# A nanobody against the phosphatase KdsC

The target is 3-deoxy-D-manno-octulosonate 8-phosphate phosphatase KdsC from Saprospirales: MLKHSSFLDITTFIFDVDGVFTDSQVLVMENGDLLRSMNTRDGQAVKMALHAGYNIVIITKGLSEGVRKRFENLGVAHIYDKVDKKASAFEHFVRLKNISKKEVLYLGDDIPDLEIYPLSGISACPADGSFDNLNQADYICRLKGGMGCVREVIEKVMRIQGKWNF

The starting binder is a 121-residue nanobody: QVQLVESGGGSVQAGGSLRLSCAASGYWEDINSIAWFRQAPGKGDERVAVIVLAVGRTNYADSVKGRFTISQDNAKNTVYLQMNSLKPEDTALYYCASQDFGGDSPDPYNWGQGTQVTVSS

Predicted complex (target, then binder):
């Protein structure tokens, strides 16, 4: 009926950062630094997905050494930060790894993510995503950005595939 | 597994109103969102309204904004689509669909059977 992939087809998760791993809040420091808060349960899910052989990719327009280090410490090898066009980073990754776009679940919360939705196998949006994203996403999360929506989609896919092991 | 049953379809003259119901059996609290889709003759599916149940956020297709209202009744495990100022182009088979937090379906959507709405000139 719809054009989306099955959860069974997913081998790769691609995430935005702000509004997805975070609640879209930043602490603005006097020196111009922007600090973020992230959910530890999302981090556990990322580690479990990597251990089970899934690809985890970050595509963000933001630039933060702390955020990059957080993902590197979780074992994420594919981080596209300070991107101008998210679709270019998406296309680069899928071509680099020779994976089908239908194998990708993309989770994004805001207008810049919309260019990736039609390219991905399953597009997903946190419960508090922009109205435009809620209108277009294949999967609307129960949980909000920064409040576990990343774990929600990882855990759901991995349980459906029988790979949520611990 | 959540089961969805639509009701309230029928025939009405242009300018009239109908209220569709989407009743859920199973774990109501497991449902993330419920959406109404429609399929008009010769056209693809259109999502006309969605409600995110936990927070009550709604969204509408431009084609129905101001005329359709989606709402939830948690006591009856039911979502409604109030359709006002109906036009002949609203004639379609209307489906509700849920997305379930703990569901094990490979499809992101859990579909109802559909209910026909016919709007005559």
């Amino acid at each position: 009926m719809l054009k989306h992939s099955s959860f069974l087809d997913i081998t790769t998760f691609i995430f935005d950062v702000d509004g997805v791993f975070t609640d879209s809040q930043v602490l603005v420091m006097e020196n111009g630094d922007l600090l973020r808060s992230m959910n530890t349960r999302d981090g556990q899910a990322v580690k479990m997905a990597l251990h089970a052989g899934y690809n985890i990719v970050i595509i963000t327009k933001g630039l933060s050494e702390g955020v990059r280090k957080r993902f590197e410490n979780l074992g994420v090898a594919h981080i596209y930060d300070k991107v101008d066009k998210k679709a270019s980073a998406f296309e680069h990754f899928v071509r680099l790894k020779n994976i089908s776009k239908k194998e990708v679940l993309y989770l994004g919360d805001d207008i810049p993510d919309l260019e990736i939705y039609p390219l991905s196998g399953i597009s997903a949006c946190p419960a508090d995503g922009s109205f435009d994203n809620l209108n277009q996403a294949d999967y609307i999360c129960r949980l909000k950005g920064g409040m576990g929506c990343v774990r929600e989609v990882i855990e759901k896919v991995m349980r459906i595939q029988g790979k949520w092991n611990f | 597994q959540v089961q969805l049953v639509e009701s309230g379809g029928g025939s009405v003259q242009a300018g009239g109103s109908l209220r569709l119901s989407c009743a859920a059996s199973g774990y109501w609290e497991d449902i993330n969102s419920i959406a109404w889709f429609r399929q008009a003759p010769g056209k693809g599916d259109e999502r006309v309204a969605v409600i995110v149940l936990a927070v009550g956020r709604t969204n509408y297709a431009d084609s129905v904004k101001g005329r359709f209202t989606i709402s939830q009744d948690n006591a009856k495990n039911t979502v409604y689509l109030q359709m006002n100022s109906l036009k002949p182009e609203d004639t379609a088979l209307y489906y509700c669909a849920s997305q379930d937090f703990g569901g094990d379906s490979p499809d992101p959507y859990n579909w109802g059977q559909g209910t026909q709405v016919t709007v005559s000139s």

Numbering runs sequentially along each chain, not by an antibody scheme. Structures and outcomes alike come from computer prediction, with no laboratory assay behind them.

The site combines the target's N-terminal segment, a stretch from Ala127 to Arg142, and a helix bearing Glu152 and Lys156. The nanobody's CDR1 lies near target Arg142, CDR2 near Phe131, and CDR3 reaches across Tyr139, the helix and the N-terminal segment. Each trial edits the incumbent, the best design so far, and is compared with it. Edited residues always belong to the binder, and their contact partners to the target.

## CDR3 and the flanking loops

Trial 1 makes Ala54→Ser/Pro106→Gly, and the design is predicted to bind better. In CDR2, Ala54 has no steady partner, whereas the serine hydrogen-bonds to the backbone of target Arg142. In CDR3, Gly106 keeps the backbone hydrogen bond to Phe7 but gives up proline's contacts with Ser6 and Leu8. The added hydroxyl or a more flexible loop could be responsible. Both edits carry forward.

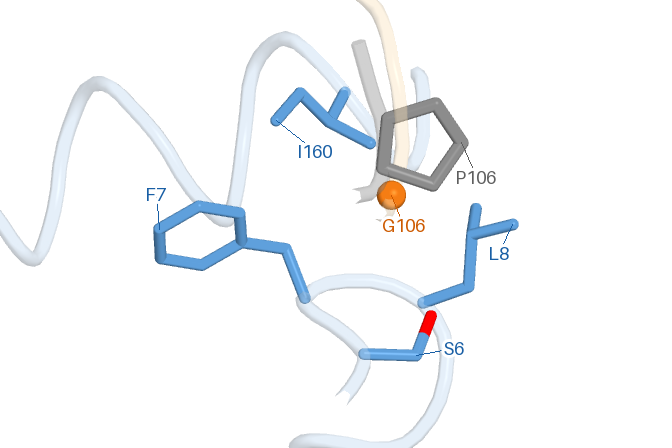
Pro106→Gly beside target Ser6, Phe7, Leu8 and Ile160, with the old side chain gray, the new one orange and target residues blue. The close-ups each come from a single predicted structure, whose polar contacts are dashed; the text follows the consensus of the predictions, so the two can differ.

With Asp30→Lys/Pro108→Lys, trial 2 is expected to be a much weaker binder. Asp30 in CDR1 only grazes target Arg142, and Pro108 in CDR3 rests against Phe7. The variant has no reliable pose. A positive charge near the arginine or against the aromatic ring may be unwelcome, but the edits cannot be separated. Both are discarded.

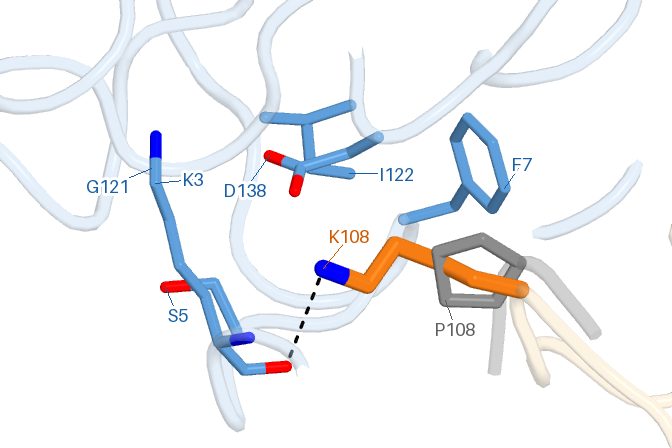
Pro108→Lys with target Phe7, Ile122 and Asp138.

Trial 3, Asp104→Leu, is predicted to bind better. The CDR3 aspartate hardly reaches target Ile160, while leucine packs against both Ile160 and Arg159. A nonpolar side chain plausibly suits the isoleucine and the hydrocarbon stem of the arginine, covering them without burying a charge. Leu104 joins the incumbent.

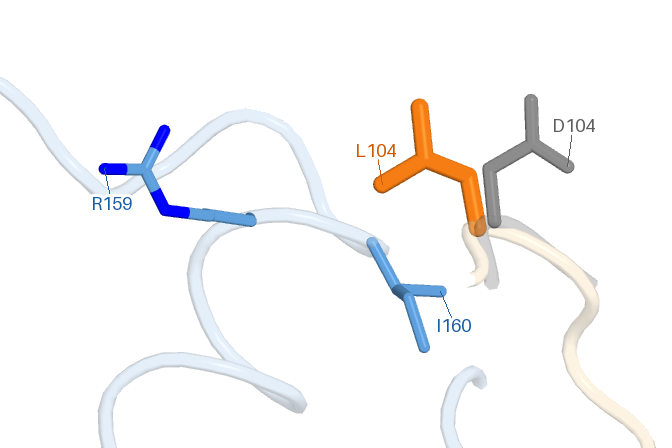
Asp104→Leu beside target Arg159 and Ile160.

Tyr109→Leu, in trial 4, gives what is expected to be a weaker binder. The CDR3 tyrosine leans on target Leu2. Leucine finds no lasting contact, and the nanobody adopts a different pose, suggesting that the broad ring helps to seat it. Tyr109 stays.

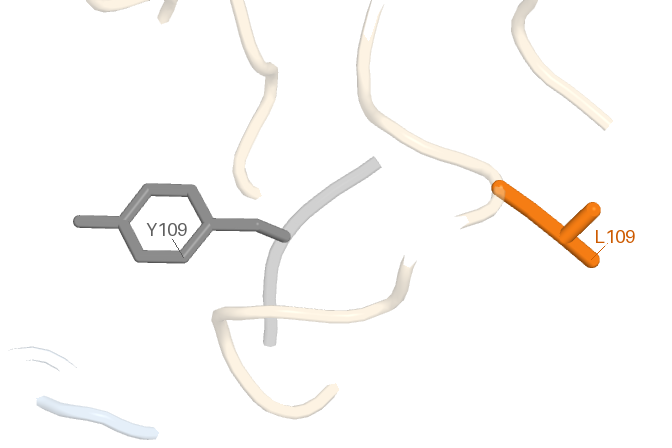
Tyr109→Leu, with the old binder laid onto the new pose and no target residue close enough to draw.

Trial 5 combines Gln99→Asn/Gly103→Ser in CDR3 and is predicted to bind better. Like glutamine, Asn99 hydrogen-bonds to the backbone of target Asp138 and Ile140 and packs on Tyr139. Ser103 retains glycine's backbone bond to Lys156. The gains appear elsewhere: binder Asp30 bonds through its backbone to target Arg142, binder Ser33 meets Ile140, and binder Arg47 bonds to the backbone of Ala137. The shorter amide or a less flexible loop may allow a closer fit. Both edits are kept.

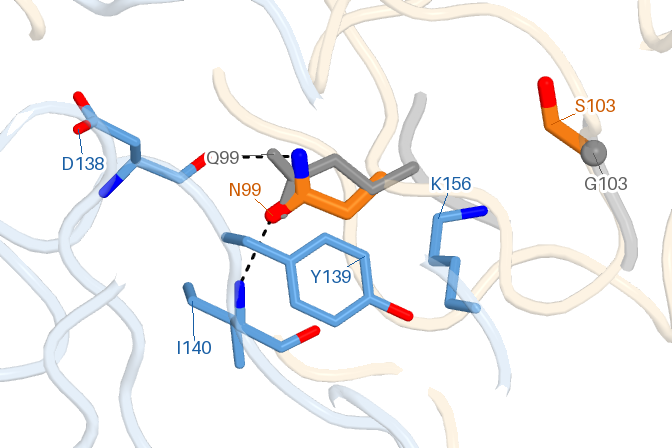
Gln99→Asn/Gly103→Ser with target Asp138, Tyr139, Ile140 and Lys156.

## Around target Arg142 and Phe7

In trial 6, Asn32→Ser/Gly106→Pro is predicted to bind worse. Asn32 in CDR1 hydrogen-bonds to target Tyr139, Glu152 and the Ile140 backbone, and packs on Cys141 and Arg142. Serine keeps only the Ile140 and Arg142 contacts, probably because it lacks the amide's reach. Proline regains Leu8 and keeps the Phe7 bond, but loses a backbone bond to Ser6 that glycine makes in this incumbent. Either edit could account for the decline, and neither is retained.

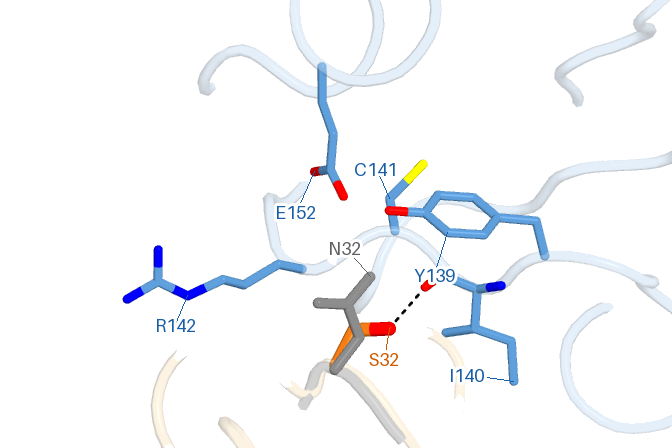
Asn32→Ser among target Tyr139, Ile140, Cys141, Arg142 and Glu152.

Asp30→Gly/Gly106→Arg makes trial 7 a far weaker binder by prediction. Position 30 loses its backbone bond to target Arg142. Arg106 trades the bonds to Ser6 and Phe7 for a salt bridge with Asp138 and a hydrogen bond to the Gly121 backbone. Binder Asn32, Arg47 and Arg57 also lose hydrogen bonds, so the new charge pair appears to be poor compensation for a wider disturbance. The incumbent stands.

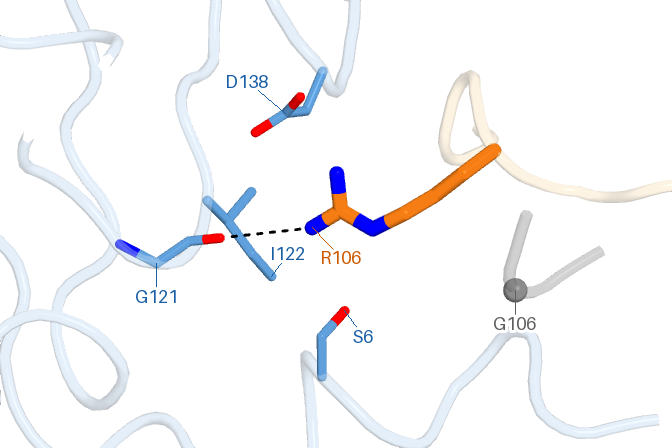
Gly106→Arg with target Ser6, Gly121 and Asp138, the old binder laid onto the new pose.

## CDR2, CDR3 and the central stretch

Trial 8 tests Arg57→Leu, which is predicted to bind much worse. This CDR2 arginine hydrogen-bonds to the backbone of target Ala127 and Gly129 while lying against Asp128, Phe131 and Leu134. With leucine, the complex cannot be modelled confidently. The site seems to need a long side chain with a hydrogen-donating tip, which nonpolar bulk cannot replace. Arg57 remains.

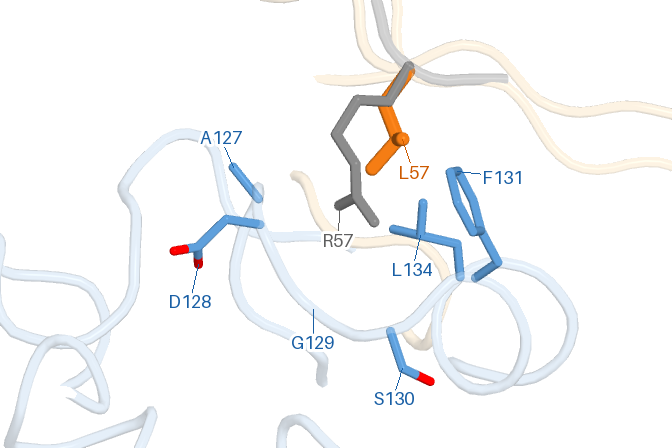
Arg57→Leu near target Ala127, Gly129 and Phe131, the variant laid onto the earlier pose.

Pro108→Leu leaves predicted binding about the same in trial 9. Proline contacts target His4, Phe7 and Ile122, whereas leucine keeps Phe7 and turns to Asp138 and Tyr139. Its binder neighbor Tyr109 loses contact with His4 and Asp138. One nonpolar arrangement seems as good as the other, and the incumbent keeps proline.

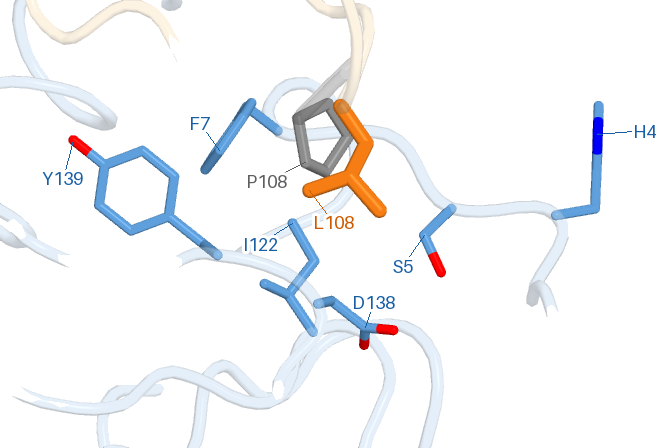
Pro108→Leu among target His4, Phe7, Ile122, Asp138 and Tyr139.

Trial 10 pairs Ser33→Thr/Asn99→Leu and is expected to be a far weaker binder. Ser33 in CDR1 sits against target Ile140, beside the backbone that Asn99 bonds to. No dependable pose emerges. Leucine's side chain cannot form those bonds, and threonine's extra methyl may crowd the spot. Both edits are dropped.

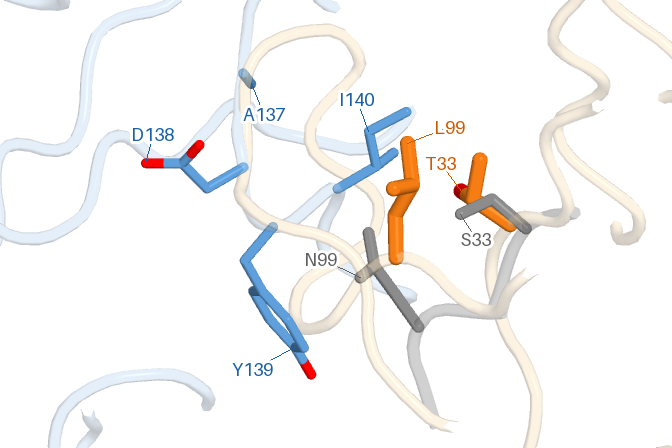
Ser33→Thr/Asn99→Leu near target Asp138, Tyr139 and Ile140, the variant laid onto the earlier pose.

For trial 11, Ser103→Trp/Asp107→Val, the prediction is much worse binding. In the incumbent's CDR3, Ser103 bonds through its backbone to target Lys156, and Asp107 merely brushes His4 and Phe7. The variant's placement is uncertain, so contacts offer no explanation, though either edit might distort the loop. Neither is kept.

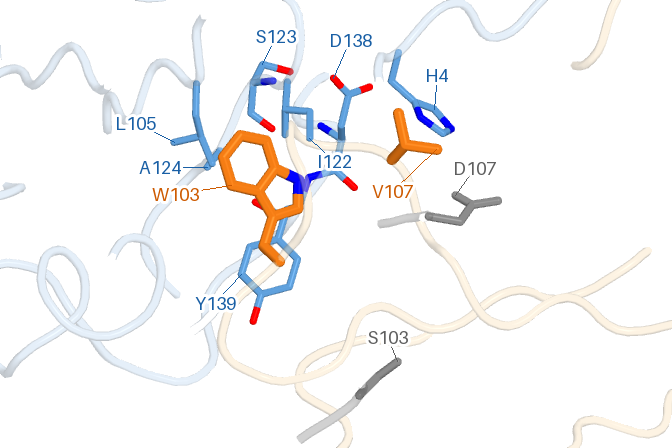
Ser103→Trp/Asp107→Val with target His4, Ile122 and Tyr139, the variant laid onto the earlier pose.

Trial 12, Asn99→Leu/Leu104→Ile, is predicted to bind far worse. The edits remove the amide that bonds to target Asp138 and Ile140 and reshape the side chain covering Arg159 and Ile160. Again the pose is unresolved. Leu99 is shared with trial 10, which makes it the likelier cause, although it is never tested alone. The incumbent is unchanged.

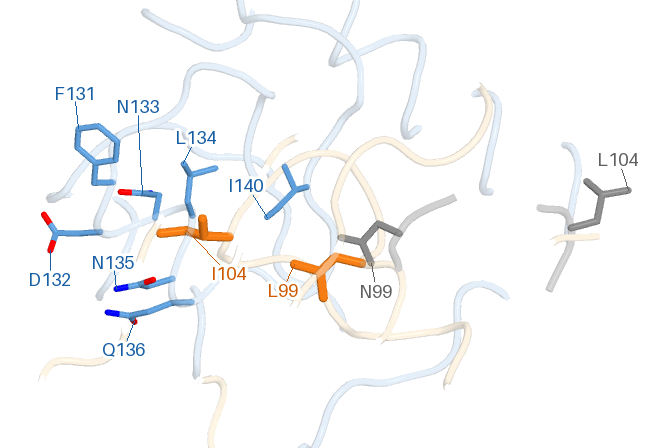
Asn99→Leu/Leu104→Ile with target Phe131, Leu134 and Ile140, the variant laid onto the earlier pose.

Val50→Tyr/Arg57→Asn, both in CDR2, is expected to make trial 13 a weaker binder. Valine barely reaches target Leu134, Asn135 and Ile140. Tyrosine packs on Leu134 and Asn135 and hydrogen-bonds to the Phe131 backbone. Asn57, however, touches only Phe131 and forfeits arginine's bonds to Ala127 and Gly129. As in trial 8, a shorter residue at 57 seems costly, and it may mask any benefit from the tyrosine. The pair is set aside.

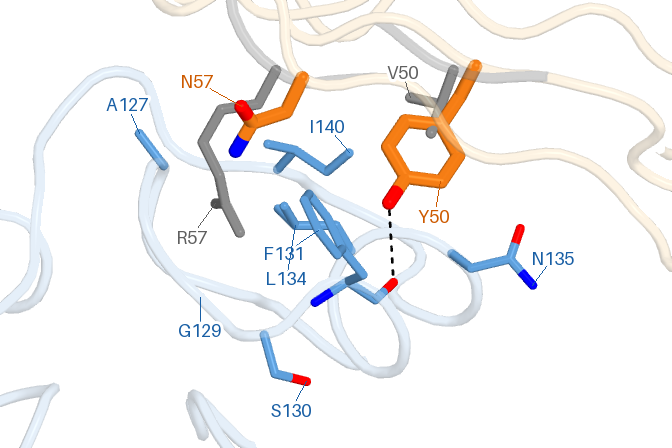
Val50→Tyr/Arg57→Asn with target Ala127, Gly129, Phe131, Leu134 and Asn135.

## Around target Ile140 and Phe131

Trial 14 introduces Ser33→Tyr/Ser103→Asp and is predicted to bind much worse. Both positions keep their partners, target Ile140 and Lys156 respectively. Yet binder Asp30, Asn32 and Arg47 lose hydrogen bonds to target Arg142, Glu152 and Leu134, in that order, hinting at a poorer fit across the interface. Both serines stay.

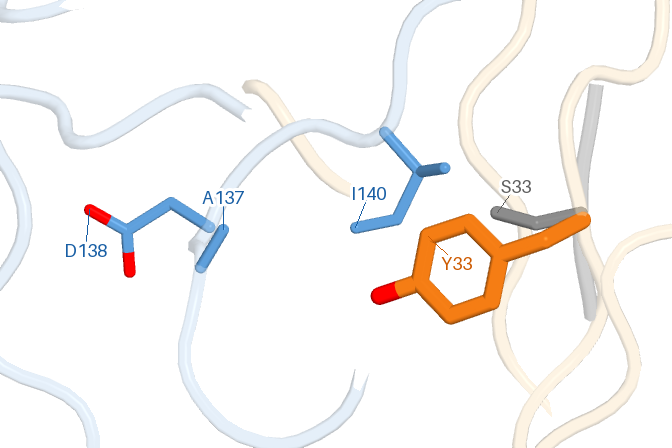
Ser33→Tyr beside target Ala137, Asp138 and Ile140.

Ser33→Tyr alone, in trial 15, is expected to be a much weaker binder too. Tyrosine still packs on target Ile140 and adds a bond to the Asp138 backbone, but CDR1's contacts rearrange. Binder Asp30 gains a salt bridge to target Arg142, while it and binder Glu29 lose their backbone bonds to that residue, and binder Asn32 loses its bond to target Tyr139. The ring is probably too large here, and this edit alone could explain trial 14. It is discarded.

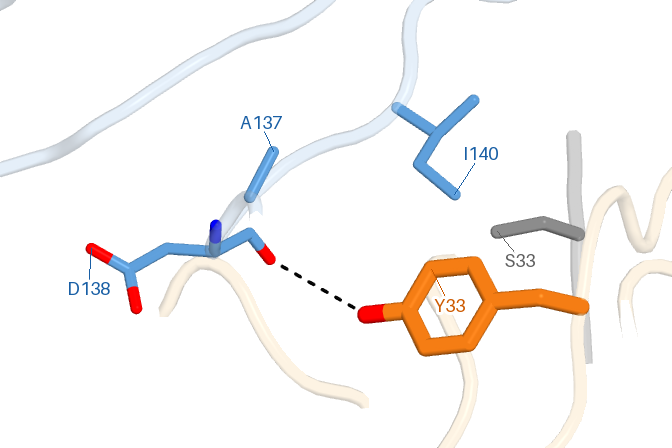
Ser33→Tyr as a single edit, with target Ala137, Asp138 and Ile140.

In trial 16, Asn59→Glu is predicted to bind far worse. The CDR2 asparagine hydrogen-bonds to the backbone of target Phe131 and packs on Phe131 and Asn135. The glutamate variant has no trustworthy pose. A carboxylate cannot donate a hydrogen bond to a backbone carbonyl, and nearby target Asp132 may repel it. Asn59 is retained.

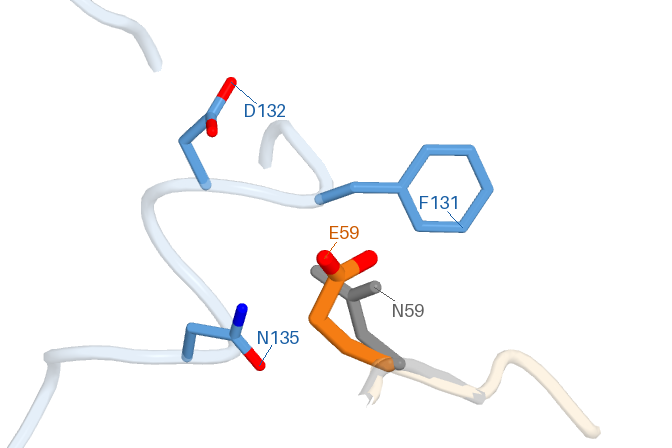
Asn59→Glu near target Phe131, Asp132 and Asn135, the variant laid onto the earlier pose.

Trial 17 makes Ser33→Val/Ser105→Thr, for a much weaker predicted binder. Ser33 abuts target Ile140, while Ser105 in CDR3 only skims Phe7 and Ile160. The variant cannot be placed with confidence. Crowding at 33 would agree with the threonine and tyrosine results, but Thr105 may contribute. Neither edit carries forward.

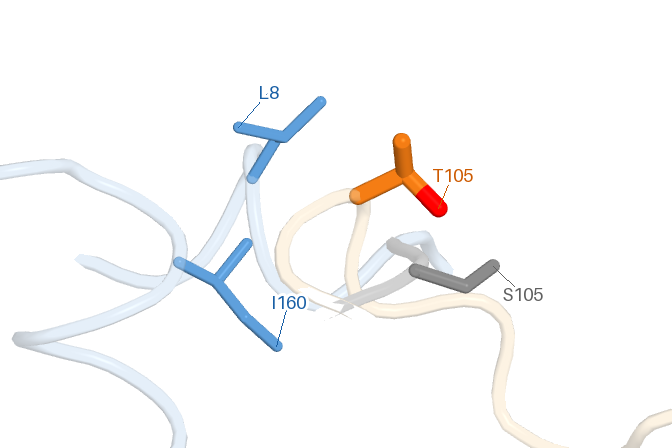
Ser105→Thr near target Leu8 and Ile160, the variant laid onto the earlier pose.

## The whole interface

The best design is the one from trial 5, carrying Ala54→Ser/Gln99→Asn/Gly103→Ser/Asp104→Leu/Pro106→Gly. It is predicted to bind far better than the start, with a confidently modelled interface.

Its sequence is: QVQLVESGGGSVQAGGSLRLSCAASGYWEDINSIAWFRQAPGKGDERVAVIVLSVGRTNYADSVKGRFTISQDNAKNTVYLQMNSLKPEDTALYYCASNDFGSLSGDPYNWGQGTQVTVSS

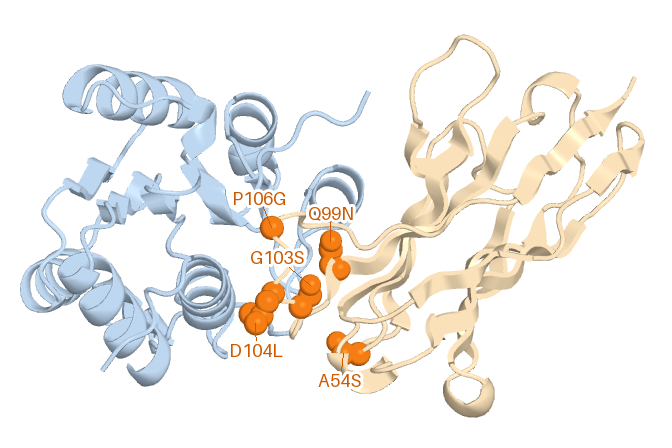
The final complex, with the target pale blue, the binder pale orange and side chains that differ from the start as orange spheres.

The predictions favor a binder that hydrogen-bonds to the target's exposed backbone from Ala127 to Ile140. Binder Arg57 and Asn59 have the clearest support, since replacing either alone is very costly. Amides at 32 and 99 also appear useful, though that evidence comes from paired edits. Position 33, against target Ile140, favors a small serine.

Along CDR3, the predictions favor leucine at 104 over target Arg159 and Ile160, tyrosine at 109, and either proline or leucine at 108 against target Phe7. Ser54, Ser103 and Gly106 accompany predicted gains but are never isolated, and the Ser54 hydrogen bond is absent from the final model.

The changes to avoid are bulk at 33, a shorter side chain at 57, a negative charge at 59, loss of the ring at 109 and, probably, a nonpolar residue at 99. A new salt bridge or hydrogen bond offers little predicted benefit when the surrounding network is lost to make it.